The target was a DinB-like domain-containing protein from Chloroflexota.

Target sequence: MRERRMVREIAPDPGGHRYLIKALAEAGNELAEELCAFPYRAVDMRDDDGWSARLIAAHVLAYEEMVVEYVRQILTRRNPELPVIDTEAVLDDPEACREDVEHMVWRFERLRHRLRYTLWELEERDWDRTGRHPYRGPLSIAQLVRELHLHDLENLWRARRLRERVTMRRGGPPRAEGRR

Starting binder sequence: MSNEGLSPEEVEEKKKIIFKRLKEVIKKYSKSLDYSNLMTLAQNVVAGLMKEKGVYVPFEEFEEEFEKNYNSR

The structures were all computed rather than measured, so every effect on binding is a prediction.

We begin with F59Y, which left the binder's predicted affinity about on par with the incumbent, our best design so far and at this point the starting one. F59, in the binder's third helix, lay against the target's H113, R114 and Y117. Tyrosine kept the ring and the same partners, and its hydroxyl added no new contact. The incumbent stayed.

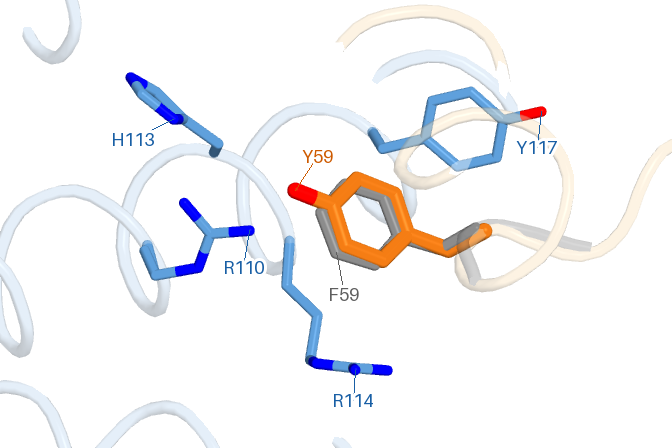
F59Y beside the target's R110, H113, R114 and Y117, with the old side chain gray, the new one orange and target residues blue, as in all the close-ups. These views use one predicted model apiece and draw its polar contacts as dashes; the description keeps to bonds found in a majority of the models.

Next came Y35E with K51M, a pair that weakened predicted affinity. In the binder's second helix, Y35 had rested on the target's H113, while K51 only grazed the target's W120. The mutant could not be placed reliably on the target, so its contacts were unknown. Trading an aromatic ring for a charge may have cost packing, but the two mutations could not be separated.

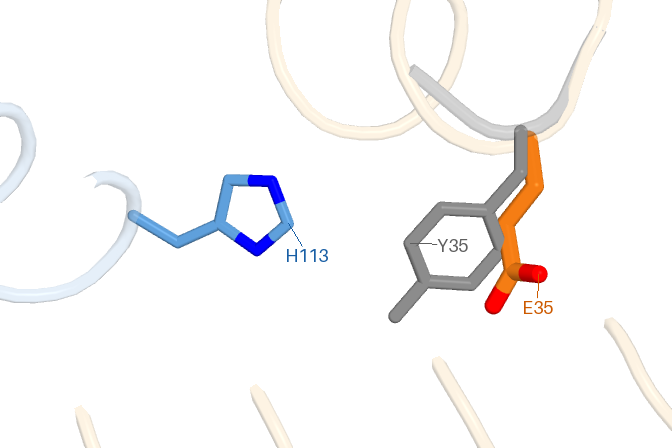
Y35E near the target's H113, with the mutant laid onto the earlier design's pose.

Carrying M50R, the binder was predicted to bind worse than the incumbent. M50, also in the second helix, had packed against the target's Y117. Arginine put a charge at the end of that flexible, nonpolar side chain, and with no dependable pose, there were no contacts to explain why it fared badly in this setting.

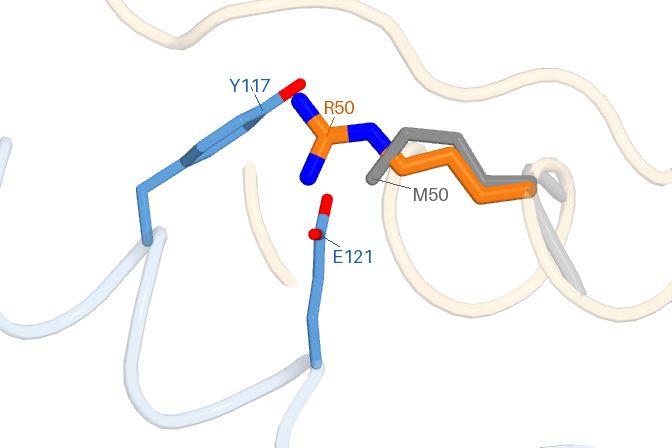
M50R near the target's Y117 and E121, overlaid on the earlier design's pose.

In modelled binding, K51N with E60L made the binder inferior to the incumbent. K51 had little contact to lose, but E60, in the third helix, had formed a salt bridge with the target's R114. Leucine cannot pair with a charge, which offered a plausible reason, although the mutant's pose was uncertain and neither mutation was tested alone.

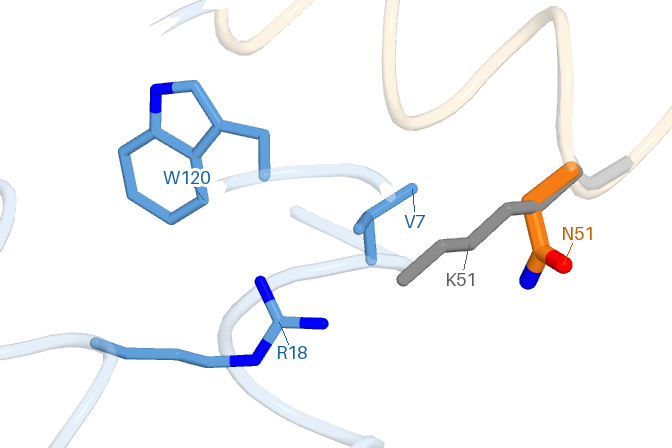
K51N near the target's V7, R18 and W120, overlaid on the earlier design's pose.

Now take Q43W with N44T, which lowered the expected affinity. Q43, in the second helix, had hydrogen-bonded to the backbone of the target's H113 and leaned on its Y117, while N44 just brushed the target's W120. No convincing pose emerged. A bulky indole might well have failed to reproduce the glutamine's bond, though threonine could have contributed too.

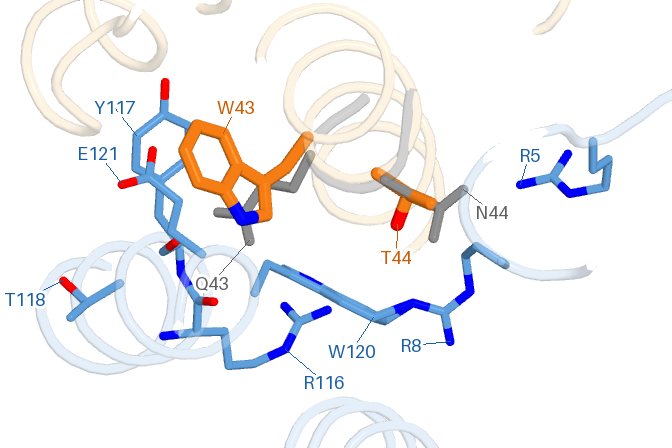
Q43W and N44T with the target's R116, Y117, W120 and E121 among the residues drawn, overlaid on the earlier design's pose.

With Q43N and A47L, the binder was expected to bind less well than the incumbent. Asparagine kept the amide of Q43 but shortened its reach toward the target's backbone. One helical turn along, A47 had sat against the target's W120, where leucine would need more room. Either could have hurt, and the placement was too doubtful to say which.

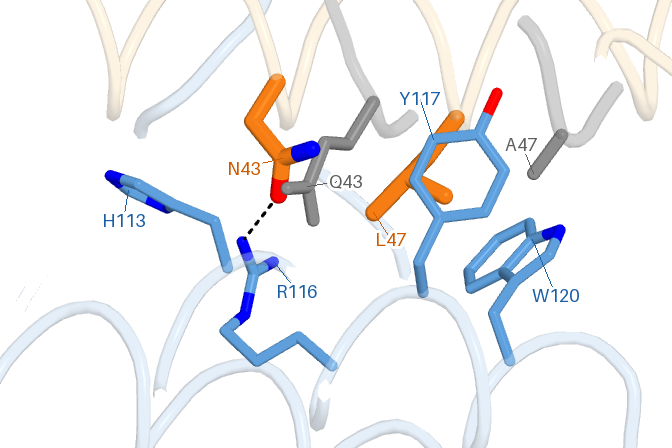
Q43N and A47L beside the target's H113, R116, Y117 and W120.

For predicted binding, L49F with V57T left the binder behind the incumbent. L49, in the second helix, had no lasting contact with the target. V57, in the following loop, had hydrogen-bonded to the target's Y117 through its own backbone, which threonine also has. The old contacts therefore did not explain the result, and the new ones were unresolved.

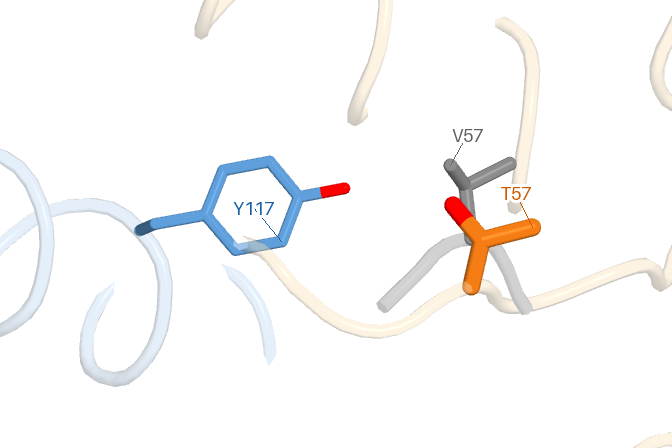
V57T near the target's Y117, overlaid on the earlier design's pose.

The pair Q43S and F59L reduced computed affinity. Both original residues had contacted the target's H113 and Y117. Serine is much shorter than glutamine, and leucine lacks the flat face of phenylalanine, so the mutant may have loosened that patch from both sides. Its pose could not be trusted.

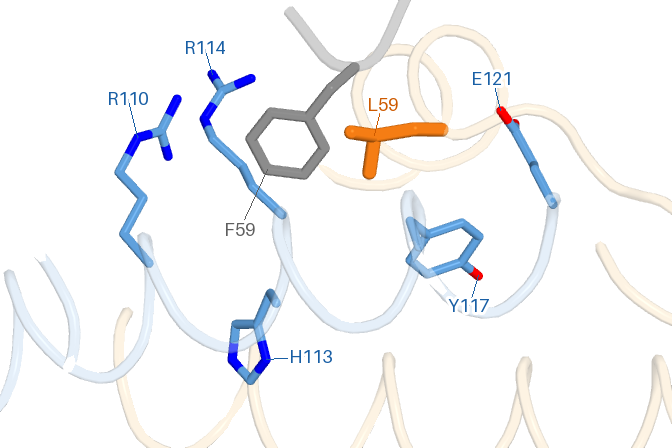
F59L beside the target's R110, H113, R114, Y117 and E121.

Bearing N44Y and F59L, the binder was predicted to bind more weakly than the incumbent, and again found no secure placement. Tyrosine added bulk where N44 had skimmed the target's W120, and leucine removed the ring lying on the target's H113, R114 and Y117. Both F59L mutants had now lost, which suggested that the ring mattered, although each carried another mutation.

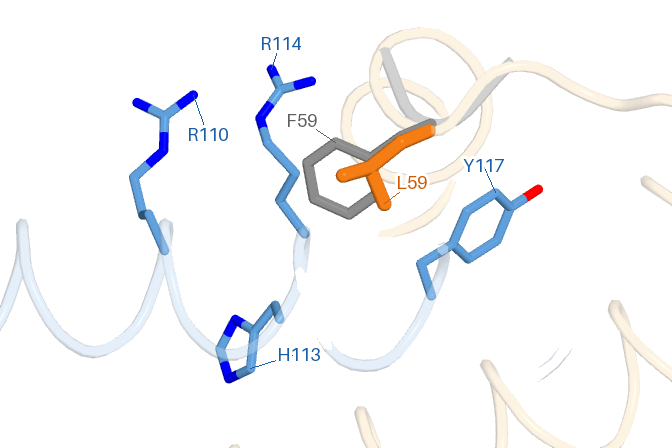
F59L near the target's R110, H113, R114 and Y117, overlaid on the earlier design's pose.

On the target, K51I with F62L was expected to make the binder inferior to the incumbent. Isoleucine removed a charge at the edge of the target's W120, and leucine replaced a third-helix ring that had packed on the target's Y117. Lost aromatic packing was one possible cause, but there was no reliable pose to check.

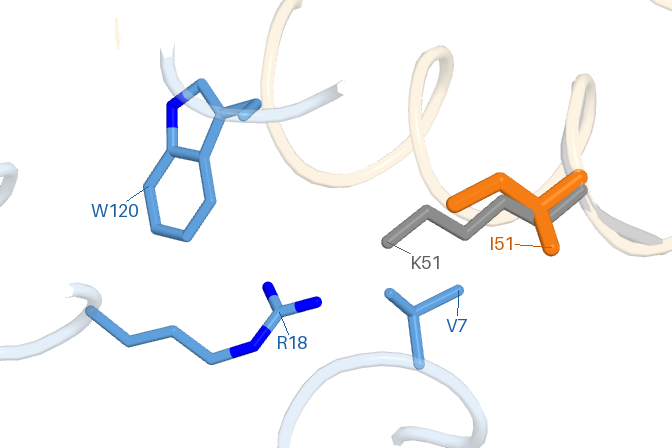
K51I near the target's V7, R18 and W120, overlaid on the earlier design's pose.

Then came L49V, which weakened modelled affinity and left the binding mode unclear. L49 had made no consistent contact with the target, so the interface offered no explanation. Valine is smaller and less at home in a helix, and since phenylalanine had also appeared here in a losing mutant, leucine may have suited the binder's own fold.

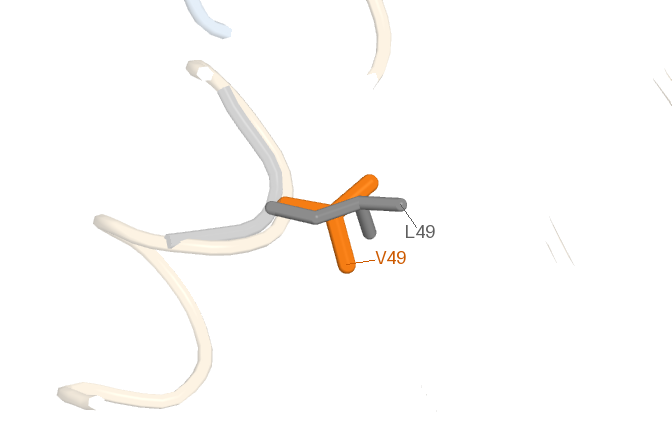
L49V overlaid on the earlier design's pose, with no target residue close enough to draw.

Carrying N44D and F59Y, the binder was predicted to bind better than the incumbent. Where N44 had hardly reached the target's W120, D44 hydrogen-bonded to it and formed a salt bridge with the target's R116. A carboxylate suits that spot, next to both a positive charge and an indole NH. Y59 kept the partners of F59.

The pose also shifted. The binder's S36 and N37 gained hydrogen bonds to the target's H113 and N29 respectively, and its Q43 settled against H113, while its T40 lost a bond to the target's R116. Because F59Y alone had changed little, N44D was the likelier source of the gain. Both mutations were carried forward.

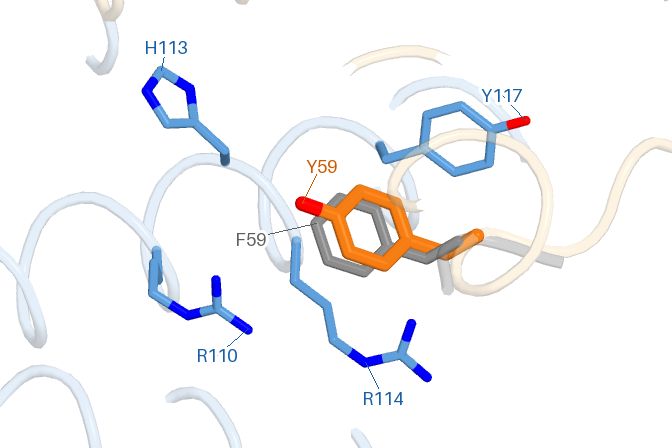
F59Y beside the target's R110, H113, R114 and Y117.

In predicted binding, M50R with V57I made the binder far superior to this new incumbent. R50 still packed on the target's Y117, as methionine had, but also lay against the target's E121 and formed a salt bridge with it. Arginine can do both jobs, having a nonpolar stem and a charged tip. I57 retained the backbone bond to Y117, and the binder's Q43 gained a hydrogen bond to that tyrosine's backbone.

Remember that M50R alone had lost on the starting design. Its value apparently depended on context, perhaps the shifted pose or the accompanying isoleucine. The pair joined the incumbent together.

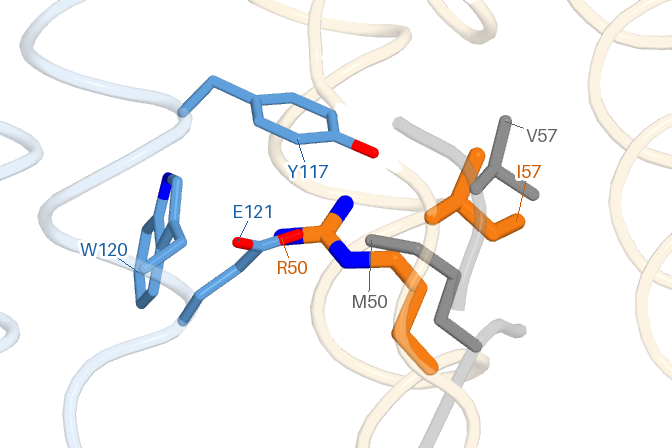
M50R and V57I beside the target's Y117, W120 and E121.

The single mutation S30G improved predicted affinity. Neither serine nor glycine at this position in the binder's first helix held a contact with the target. Elsewhere, the binder's T40 came to rest on the target's A25 and its Q43 hydrogen-bonded to the target's R116, while its R50 and Y56 lost packing on the target's E121. The R50 salt bridge survived. Glycine's backbone freedom may have let the helices settle differently, though the contacts did not establish that. This mutant became the incumbent.

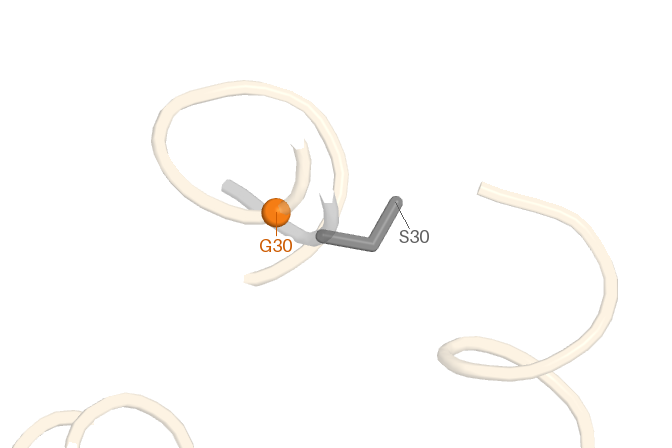
S30G, with no target residue close enough to draw.

With Y56F and Y59H, the binder was expected to bind far worse than the incumbent. Loop residue 56 only skirted the target's E121, before and after. H59 still packed on the target's R114 and Y117, but no longer on H113. The binder also lost the salt bridge from E60 to R114, the bond from Q43 to the Y117 backbone, and the packing of T40 on A25. The smaller, more polar ring probably covered this patch poorly, although Y56F could not be cleared.

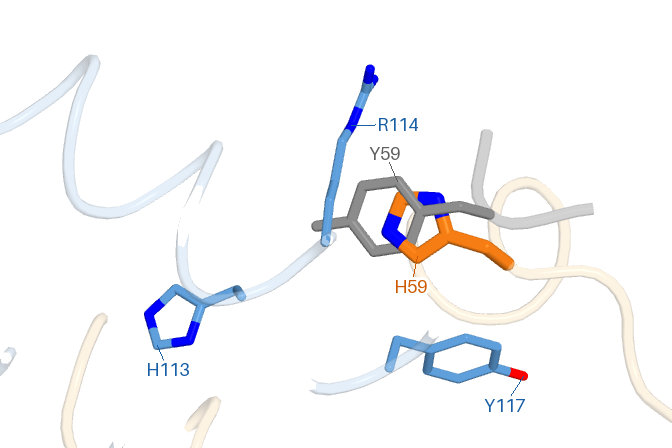
Y59H beside the target's H113, R114 and Y117.

As for modelled binding, R50Y made the binder far inferior to the incumbent. Y50 packed on the target's Y117 and even hydrogen-bonded to it, but the salt bridge to the target's E121 disappeared. The binder's Y56 regained packing on E121, while its Q43 lost the bond to the target's R116. In this setting, a neutral ring seemed a poor substitute for the charge pair.

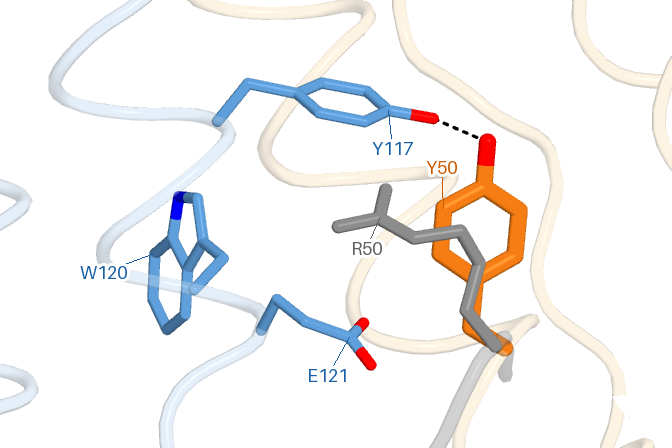
R50Y beside the target's Y117, W120 and E121.

Consider S36Q with R50H, which sharply weakened predicted affinity. S36, early in the second helix, had hydrogen-bonded to the target's N29 and H113. Q36 kept the H113 bond and added one to the target's E109, but merely packed on N29. H50 touched and hydrogen-bonded to the target's E121, giving up the salt bridge and the packing on Y117.

The pose moved, and the binder's D44 switched its salt bridge from the target's R116 to R18. The binder's N37 and Q43 lost their bonds to N29 and R116, while its T40 bonded to R116 and its Q43 packed on W120. Losing arginine 50 fitted the R50Y result, but the longer residue 36 may have shared the blame.

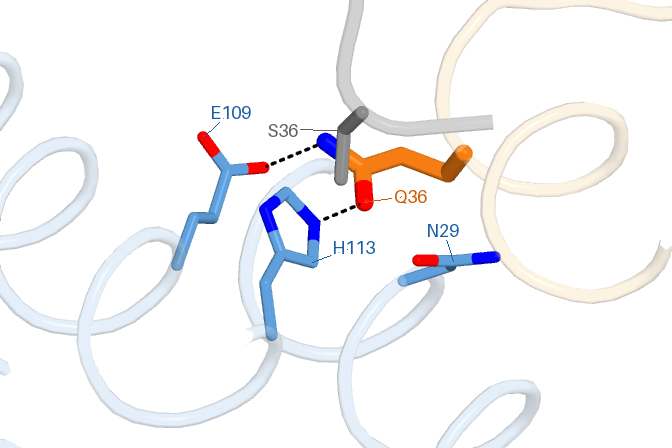
S36Q beside the target's N29, E109 and H113.

That left the best design with S30G, N44D, M50R, V57I and F59Y. It was predicted to bind far better than the starting binder, with a confidently modelled interface.

Final binder sequence: MSNEGLSPEEVEEKKKIIFKRLKEVIKKYGKSLDYSNLMTLAQDVVAGLRKEKGVYIPYEEFEEEFEKNYNSR

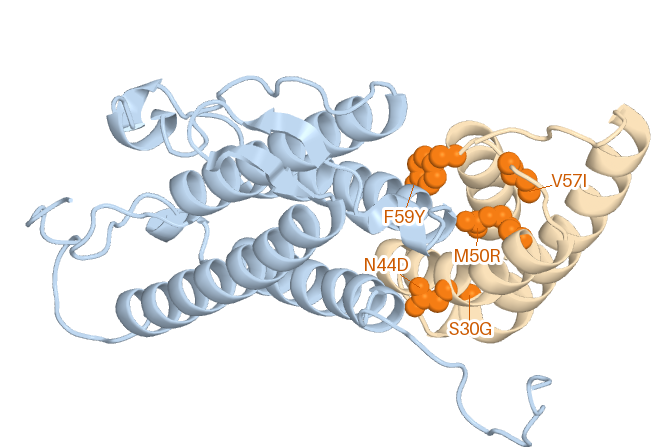
The whole final complex, with the target pale blue, the binder pale orange and the side chains that differ from the start shown as orange spheres.

So what did this target want? The predictions favored a binder that surrounded the target's H113 and Y117, using a phenylalanine or tyrosine ring at 59, phenylalanine at 62, methionine at 39, glutamine reaching the target's backbone from 43, and a backbone hydrogen bond from 57. Around that center, they favored matched charges: aspartate at 44 for the target's R116 and W120, glutamates at 60 and 63 for its R114 and R110, and arginine at 50 for its E121, provided the other substitutions were in place. The best design also kept alanine 47 against the target's W120, short polar residues at 36 and 37 by its N29, and, away from the interface, glycine 30 and leucine 49.

The predictions disfavored valine at 49 and, once the salt bridge had formed, a neutral ring at 50. On evidence from paired mutations only, they also argued against replacing glutamine 43, shrinking the rings at 59 or 62, or removing the charge at 60.